# Fitting a two-helix minibinder to SarZ

A phenylalanine on the C-terminal helix of SarZ offers its aromatic ring amid a patch of leucine and isoleucine. SarZ, the target here, is a helix-turn-helix transcriptional regulator, in this case from Eubacteriales. The binder is a 66-residue miniprotein.

Target sequence: MRNYYLQINEYVEKLVENIIIHDKKGLVVKGTSLSVIELLILKKLGNVQEKKMYEMIEALNIDRNSFVTYINKLQQKQYIMKRKSRKDKRVQVLSLTEKGKELTAEIVKKEKEMLYSILNDFSFNEEKAILKFLVKLDMLNKEKNRN

Starting binder: SEREWRKLSKDEAFFLARISFEIIQQVELVVRNYKNGGPITEEEVRELVREAGELLATFGEMLEAS

A model of the two together, with the target as the first chain:
């Protein structure tokens, strides 16, 4: 029997190294370089009219000071807006500008193209197994909210 | 032991590394909920970790080839 756990540790270390290296350079979309966190912020805001800042921090699982730094960069580039909630002025709310919506659409398009390109390297049965795993993972994480 | 993988573009490697990291974070959340007494069984956690390990090992091979 293969010992997949020993192989996992080796490849996890490579994955972390690759993420660090590539995040320093960023992903260039429409002439703008974006870190992983900036990409995730834009995409999460692209699915909603607006989102509370504390919900974003919790979803991304990063410290508040780091999150504020990323938000300030995106706001300075005019991709997002920040305002106080009308219901509770202690709560800050984030949304995309029109420029931010356009950038986010291009990010999603580029990511879909990369996903399809990578999946072409897999057999149909392998793709089905990947999907089944991802659905299970999502389902199991949603179960935590029921207790 | 490894299959031959084509060389990924820089953007493809970035994307694959990012989704791999997201998978790791989501698996960690499932394991944490199990350890905190959540409804998931030990058998479900062990199976999930095994499946994640296989997938991440494959993604690691693809990244190493690039």
């Amino acid at each position: 029997m293969r010992n997949y756990y020993l192989q996992i540790n080796e490849y996890v270390e490579k994955l972390v190294e690759n993420i660090i290296i590539h995040d320093k350079k960023g992903l260039v979309v429409k002439g703008t370089s974006l870190s992983v966190i900036e990409l995730l912020i834009l995409k999460k805001l692209g699915n909603v009219q607006e989102k509370k800042m504390y919900e974003m921090i919790e979803a991304l699982n990063i410290d508040r000071n780091s999150f504020v730094t990323y938000i300030n960069k995106l706001q300075q580039k005019q991709y997002i807006m920040k305002r106080k909630s009308r219901k509770d002025k202690r709560v800050q709310v984030l949304s995309l500008t029109e420029k931010g919506k356009e950038l986010t659409a291009e990010i999603v398009k580029k990511e879909k193209e990369m996903l399809y390109s990578i999946l072409n390297d897999f057999s149909f049965n392998e793709e089905k197994a990947i999907l089944k795993f991802l659905v299970k993972l999502d389902m199991l994480n949603k179960e935590k909210n029921r207790n | 032991s490894e299959r031959e993988w084509r060389k990924l573009s820089k953007d493809e490697a970035f994307f694959l590394a990012r989704i791999s990291f997201e998978i790791i974070q989501q698996v960690e959340l499932v394991v944490r909920n199990y350890k905190n007494g959540g409804p998931i069984t030990e058998e479900e956690v062990r199976e999930l970790v095994r499946e994640a390990g296989e997938l991440l090992a494959t993604f690691g091979e693809m990244l190493e080839a690039s």

The phenylalanine is target Phe133, and both binder helices rest against it. The binder's first helix also reaches target Leu27, Val36 and Met114, while its N-terminal loop lies beside target Asp121 and Phe122.

All structures and outcomes here are computed, with each effect judged from a predicted interface and none measured in a laboratory. Each variant is compared with the template, the best design so far. Substituted residues always belong to the binder, and the partners they touch belong to SarZ.

## Around target Phe133 and the binder's N-terminal end

The first variant is Leu48→Lys + Leu56→Ser + Glu61→Lys. Leu48 lies against Phe133, Lys136, Leu137 and Leu140, Leu56 grazes Tyr11, and Glu61 has no regular partner. The variant ranks worse and is set aside. Ser56 rests on Tyr11, but Lys48 loses Leu137, and binder Glu51 loses its salt bridge to target Lys136. A positive charge may sit poorly on a hydrophobic patch that already borders a lysine.

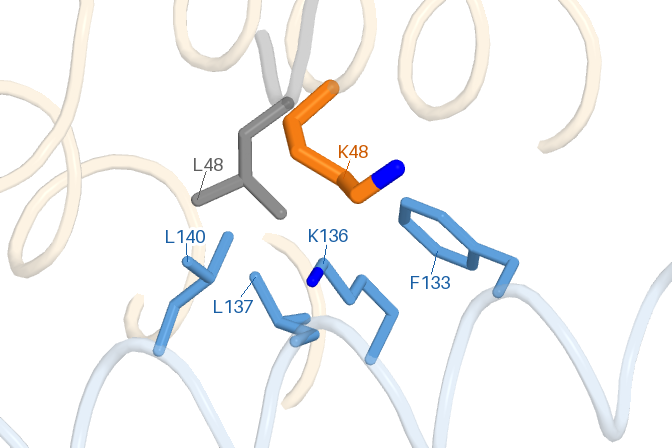
Leu48→Lys beside target Phe133, Lys136, Leu137 and Leu140, with the old side chain gray, the new one orange and the target's residues blue. Dashes in these pictures mark polar contacts in a single prediction; the text follows the consensus of the predictions, so the two can differ.

In Asp11→Tyr + Met62→Leu + Glu64→Gln, the aspartate touches Leu27 and pairs with Lys110, Met62 covers Phe122, and Glu64 brushes Lys14. This combination is predicted to be damaging. Tyr11 contacts Leu27, Lys110 and Met114 but cannot form a salt bridge, while the other two positions keep their partners. The missing charge pair is a plausible cause.

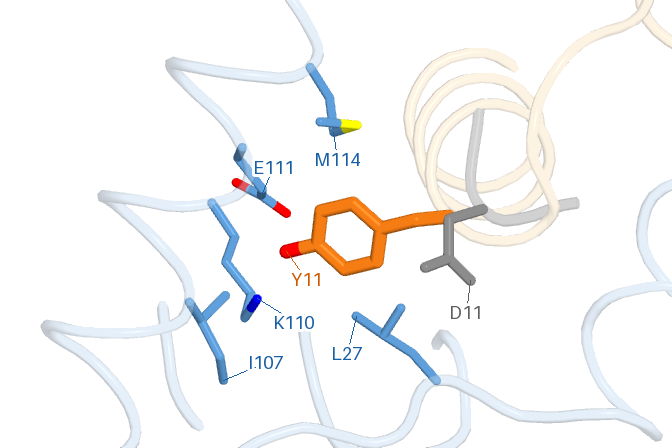
Asp11→Tyr with target Leu27, Lys110, Glu111 and Met114.

Arg3→Leu + Leu55→Gln replaces an arginine bonded to Glu126 and the Asp121 backbone, and a leucine lying on Ile130 and Phe133. The ranking hardly moves, so the template stays. Leu3 has no lasting contact, suggesting that the arginine's bonds are dispensable. Gln55 keeps both partners, probably through its methylene groups.

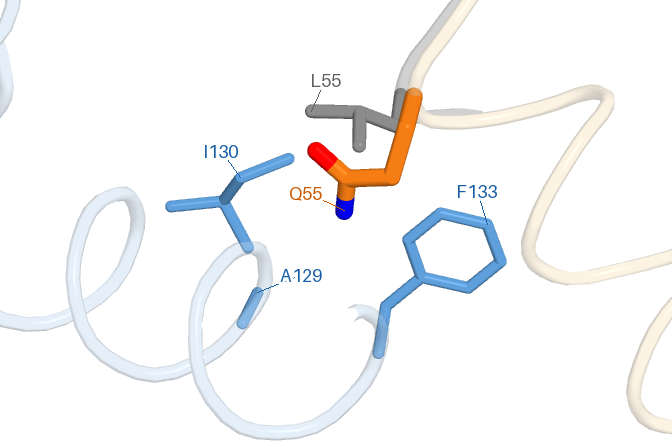
Leu55→Gln with target Ala129, Ile130 and Phe133.

## Along the binder's two helices

Glu22→Phe + Val30→Arg changes a residue that just reaches Leu40 and one that sits on Leu140. The pair ranks worse. Phe22 finds no stable partner. Arg30 keeps Leu140, touches Asn141 and bonds to the Leu137 backbone, but binder Gln26 loses a hydrogen bond to Asn141. The arginine may disturb its neighbor, or the ring may be misplaced.

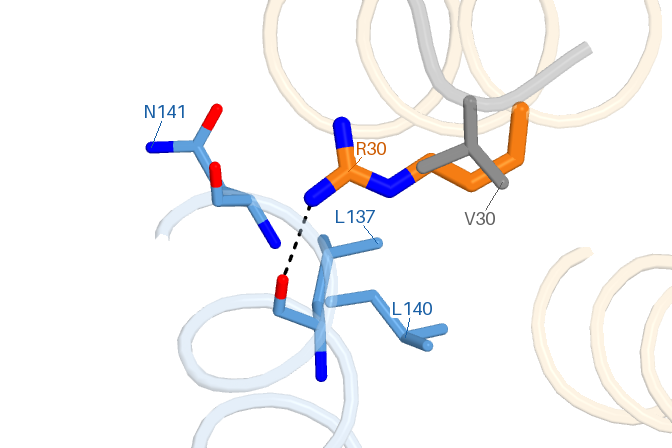
Val30→Arg with target Leu137, Leu140 and Asn141.

Next comes Ala17→Trp + Val27→Tyr + Asn33→Glu. Ala17 lightly touches Leu15, Asn18 and Ile19, Val27 contacts Leu137, and Asn33 meets Lys144. These substitutions are predicted to be tolerated, without displacing the template. Trp17 spreads over Ile19, His22, Asp23 and Val36, Tyr27 switches to Ile8, and Glu33 stays by Lys144. There appears to be room for large rings, but the added contact brings no net gain.

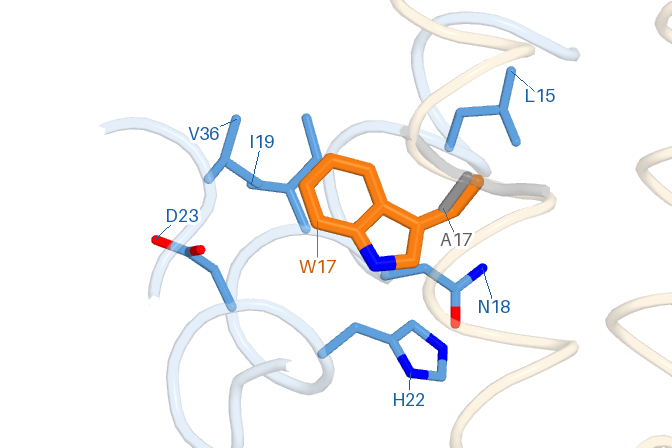
Ala17→Trp with target Leu15, Asn18, Ile19, His22, Asp23 and Val36.

Ser20→Thr + Leu29→Ile + Leu48→Ile introduces β-branched side chains. Ser20 rests on Leu15, Leu29 skims Asn141 and Lys144, and Leu48 covers the patch from Phe133 to Leu140. The variant ranks level with the template, which is retained. Thr20 keeps Leu15, and Ile29 still skims Asn141. Unlike lysine, Ile48 preserves all the leucine's partners, so hydrophobic character may count more here than exact shape.

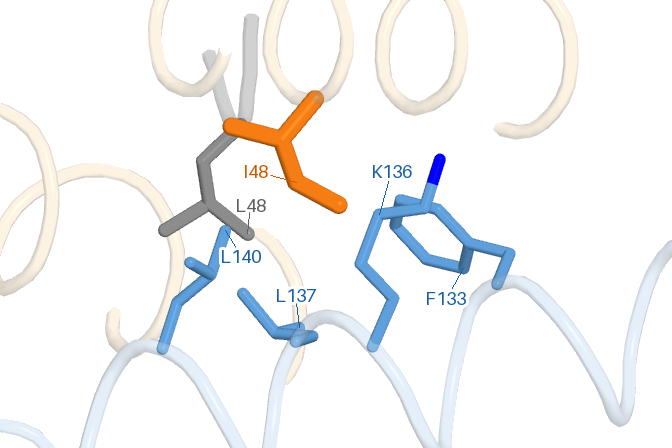
Leu48→Ile with target Phe133, Lys136, Leu137 and Leu140.

Leu29→Ile + Ile40→Val + Ala52→Gly repeats the change near Asn141 and Lys144, and shortens residues touching Leu140 and Phe133, respectively. Again the ranking is about the same, and nothing is carried forward. All three replacements make only glancing contact. Binder Leu48, which also covers Leu140 and Phe133, may make the trimming affordable.

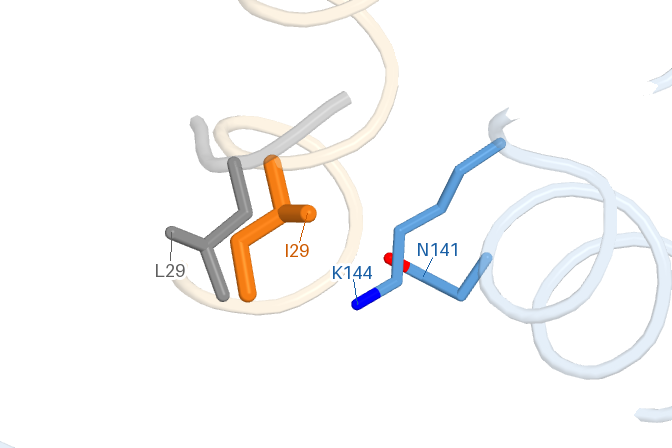
Leu29→Ile with target Asn141 and Lys144.

In Gln26→Gly + Lys35→Leu + Gly60→Ala, the glutamine lies on Leu137 and hydrogen-bonds to Asn141 through both side chain and backbone. Lys35 has no consistent partner, and Gly60 grazes Tyr11. The set is predicted to be tolerated, leaving the template in place. Gly26 keeps only the backbone bond, and Leu35 stays free. Ala60 now touches Leu15, which may offset the loss.

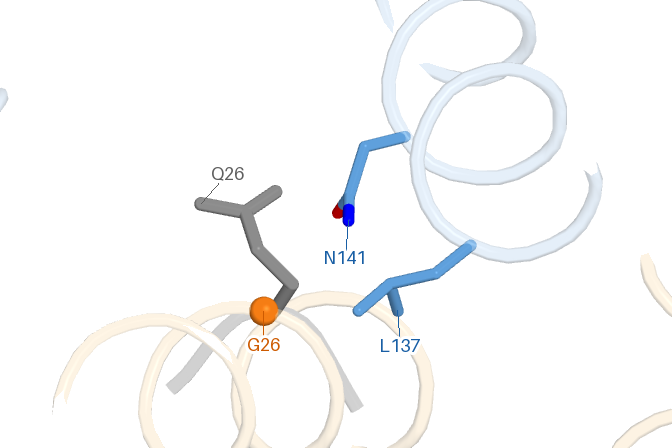
Gln26→Gly with target Leu137 and Asn141.

## Polar contacts along the first helix

Arg18→Tyr + Glu51→Leu removes two charges. Arg18 touches Val36 and pairs with Glu111, but lies near the like-charged Lys43. Glu51 touches Phe133 and pairs with Lys136. The variant ranks alongside the template and is not adopted. Tyr18 lies against Val36, Leu39, Leu40 and Lys43, hydrogen-bonding to the last, while Leu51 keeps Phe133. New packing and reduced repulsion may balance the lost salt bridges.

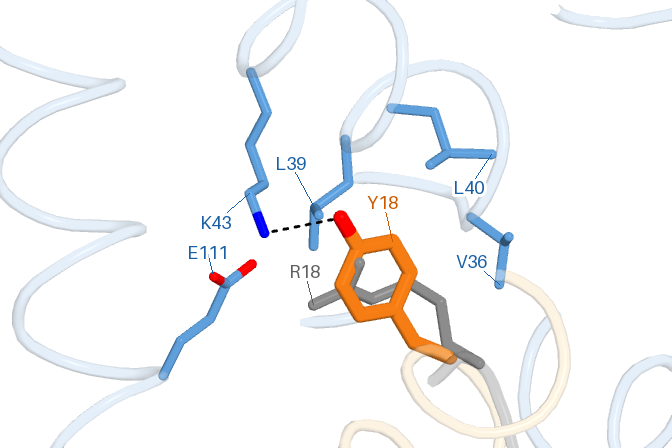
Arg18→Tyr with target Val36, Leu39, Leu40, Lys43 and Glu111.

Arg3→Met + Glu12→Leu + Gln26→Arg alters the loop's links to Asp121 and Glu126, the glutamate's hydrogen bond to Ser117, and the glutamine's hold on Leu137 and Asn141. It ranks far worse, with no reliable placement of the binder from which to read contacts. Since Arg3 proved replaceable earlier, suspicion falls on the lost polar group at 12 or the long, charged side chain at 26.

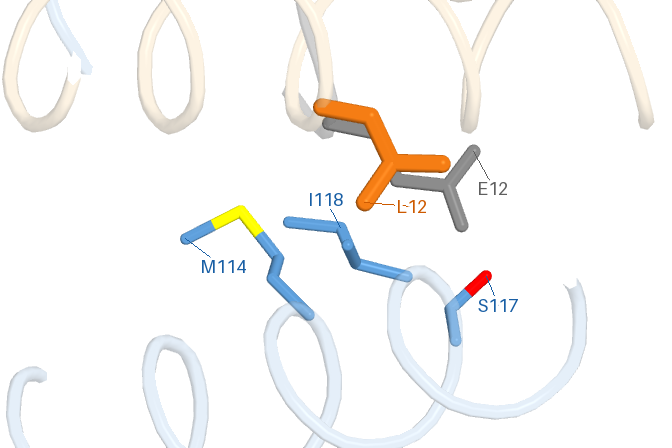
Glu12→Leu with target Met114, Ser117 and Ile118.

Arg32→Lys + Asn36→Arg + Glu61→Trp changes three residues without a regular partner on SarZ. The variant ranks better and becomes the template. Lys32 hydrogen-bonds to target Asn61, while Arg36 and Trp61 remain unengaged. Elsewhere, binder Glu12, Phe14 and Ala17 gain contacts as Trp5, Leu16 and Phe59 lose some. The first helix may settle differently against the Asn61 loop, but no single substitution can take the credit.

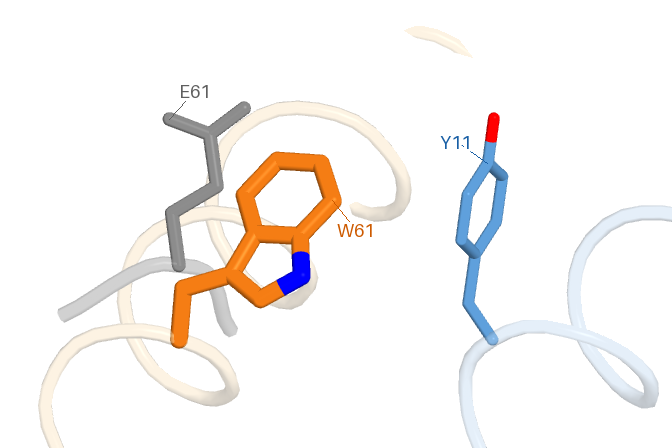
Glu61→Trp with target Tyr11.

## The Asn61 loop and the hydrophobic surface around Val36

Ala13→Lys + Gln25→Met + Gln26→Gly is made on this new template. Here Ala13 touches His22, Gln25 bonds to Asn61, and Gln26 bonds to the Ala59 backbone as well as holding Leu137 and Asn141. The result ranks worse. Lys13 still meets His22, Met25 touches Leu60, and Gly26 retains only its backbone bond to Asn141. Glycine was tolerated earlier, so the cost may lie in the other substitutions or in the loop bonds this template has acquired.

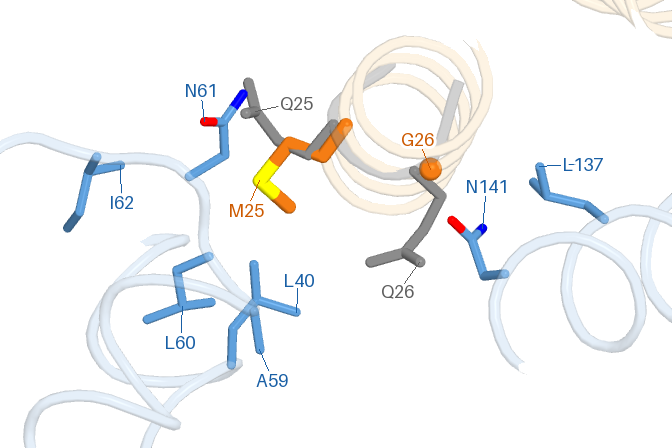
Gln26→Gly and Gln25→Met with target Ala59, Leu60, Asn61, Leu137 and Asn141.

Phe14→Ile + Ile23→Val shrinks two hydrophobic residues. Phe14 spans Gly26, Leu27, Ser35, Val36 and Leu39, and Ile23 touches Phe133 and Leu134. The prediction is that the pair is damaging. Ile14 makes no lasting contact, and Val23 keeps only Phe133. The shorter side chains probably fall short of surfaces their predecessors covered.

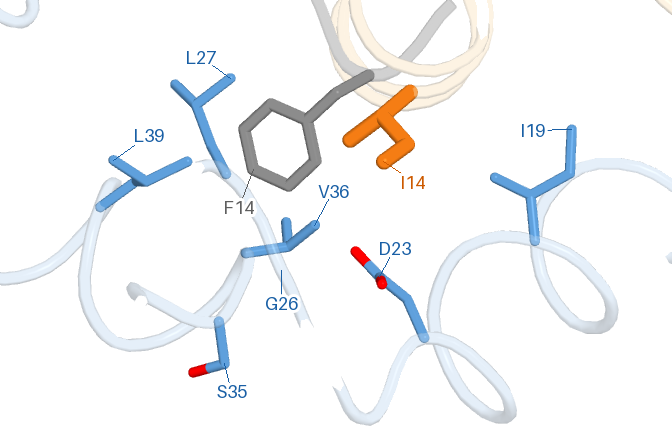
Phe14→Ile with target Gly26, Leu27, Ser35, Val36 and Leu39.

In Ser9→Ala + Ala52→Tyr + Leu55→Asn, the serine has no regular partner, Ala52 faces Phe133, and Leu55 lies on Ile130 and Phe133. This variant ranks far worse, and its position on the target cannot be predicted with confidence. Tyrosine may be too bulky where alanine and glycine fit. Asparagine may also lack the nonpolar length that lets glutamine stand in for Leu55.

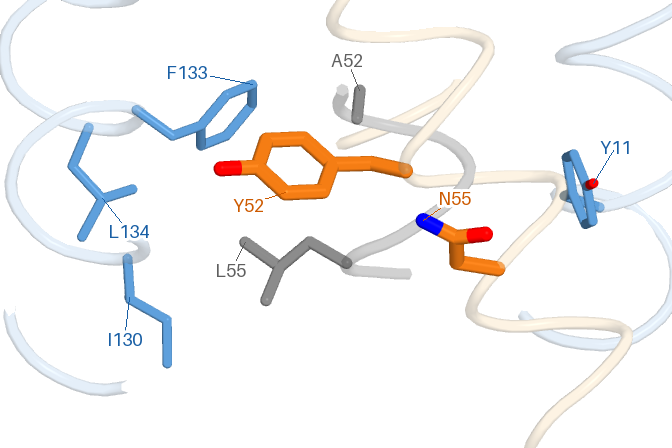
Ala52→Tyr and Leu55→Asn, laid onto the template's pose, with target Tyr11, Ile130, Phe133 and Leu134.

Gln25→His + Asn33→Gln replaces a hydrogen-bonding partner of Asn61 and a residue resting on Lys144. It too ranks below the template. Gln33 keeps its contact, but His25 has none that persists, and binder Asp11, Ala13 and Phe14 each lose some packing. Since position 33 accepted glutamate, and both replacements of Gln25 give up the Asn61 bond, that bond is the likelier explanation.

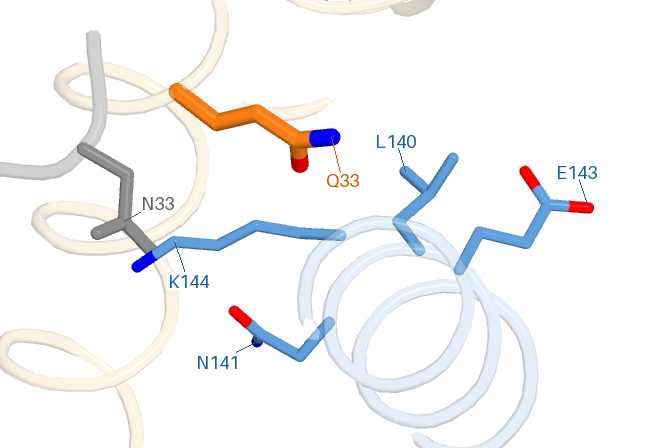
Asn33→Gln with target Leu140, Asn141, Glu143 and Lys144.

## Charged borders of the hydrophobic patches

Arg18→Ala + Glu44→Gln neutralizes two residues near like charges. Arg18 now touches Val36, Leu39 and Leu40 and pairs with Glu111, still close to Lys43. Glu44 rests on Leu140 near Glu143. The change is predicted to be advantageous and gives a new template. Ala18 touches only Val36, and Gln44 just brushes Leu140. Binder Phe15 trades Leu115 and Ile118 for Leu27, Leu39 and Lys110. Less repulsion and more room for this ring may both help. The Tyr18 variant also lacked the positive charge yet gained nothing, so size or the accompanying substitution may matter.

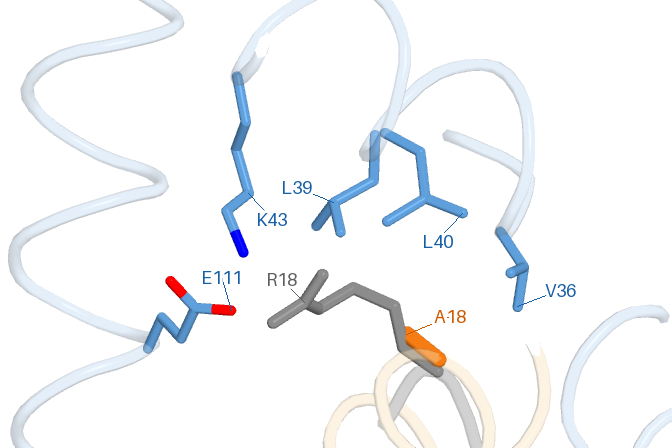
Arg18→Ala with target Val36, Leu39, Leu40, Lys43 and Glu111.

Glu12→Ser + Ala13→Leu acts on a glutamate that lies along Met114 and Ile118 and bonds to Ser117, and on the alanine beside His22. The pair ranks worse. Ser12 hardly reaches those partners and loses the hydrogen bond, while Leu13 still touches His22. Together with the Leu12 variant, this suggests that position 12 needs both length and a polar tip, although enlarging Ala13 could also be costly.

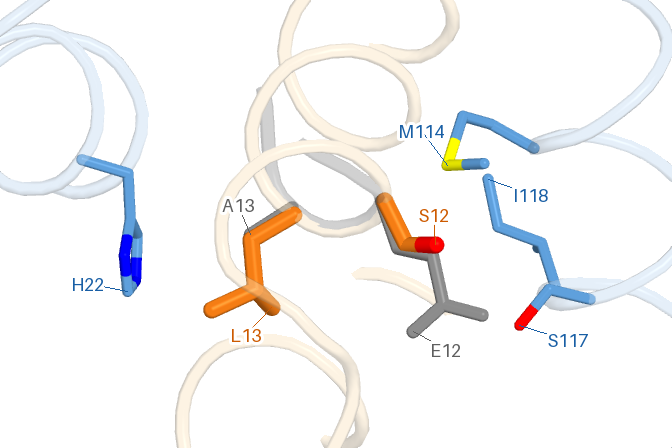
Glu12→Ser and Ala13→Leu with target His22, Met114, Ser117 and Ile118.

In Glu22→Tyr + Glu51→Leu, Glu22 rests on Leu40, while Glu51 touches Phe133 and pairs with Lys136. The substitutions are predicted to be severely damaging. Tyr22 has no stable partner, Leu51 keeps Phe133 without the salt bridge, and binder Val27 and Leu48 lose Leu137 and Lys136, respectively. Leu51 was tolerated earlier, whereas both variants with a ring at 22 rank lower. That points to position 22, though the contacts do not explain so large a drop.

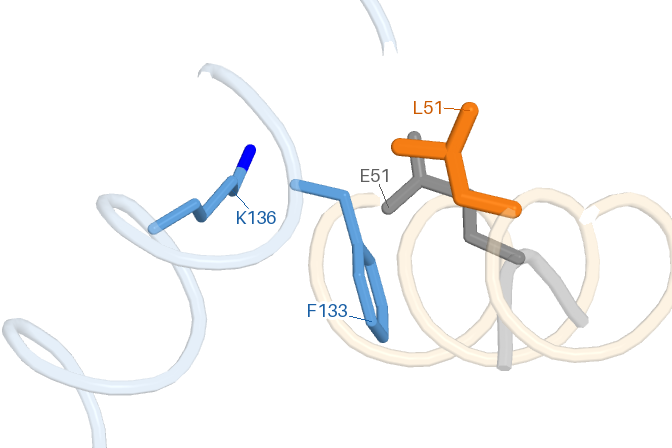
Glu51→Leu with target Phe133 and Lys136.

## What SarZ asks of a binder

The best design carries Arg18→Ala + Arg32→Lys + Asn36→Arg + Glu44→Gln + Glu61→Trp. It ranks far better than the start and has a confidently predicted interface.

Final binder: SEREWRKLSKDEAFFLAAISFEIIQQVELVVKNYKRGGPITEEQVRELVREAGELLATFGWMLEAS

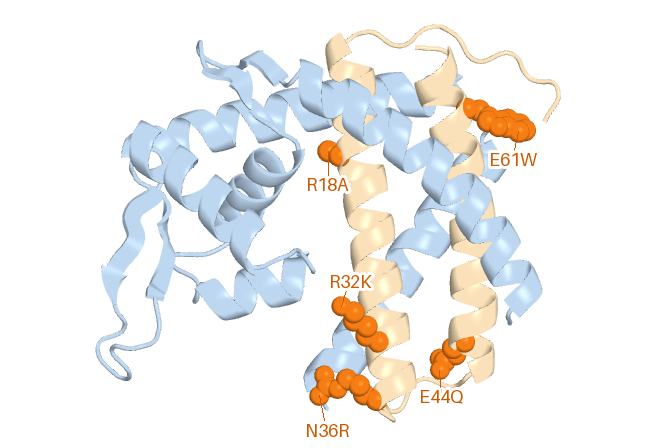
The whole final complex, with the target pale blue, the binder pale orange and side chains that differ from the start shown as orange spheres.

Because every variant combines substitutions, preferences at single positions remain inferences. The predictions favor covering two hydrophobic regions. Binder Phe14 and Phe15 supply broad rings around target Leu27 and Leu39, with Phe21 extending across Val36 and Leu40. Around target Phe133 and Leu137, the predictions favor binder Ile23, leucine or isoleucine at 48, a small residue at 52, and leucine or glutamine at 55.

At the borders, they favor polar side chains that reach a partner: binder Asp11 for target Lys110, Glu12 for Ser117, and Gln25 and Lys32 for Asn61, with Gln26 linking Ala59 and Asn141. Alanine at 18 together with glutamine at 44 avoids like charges near target Lys43 and Glu143.

The predictions argue against rings at binder positions 22 and 52, positive charge at 26, 30 and 48, enlarging Ala13, and shortening Glu12, Phe14 or Ile23.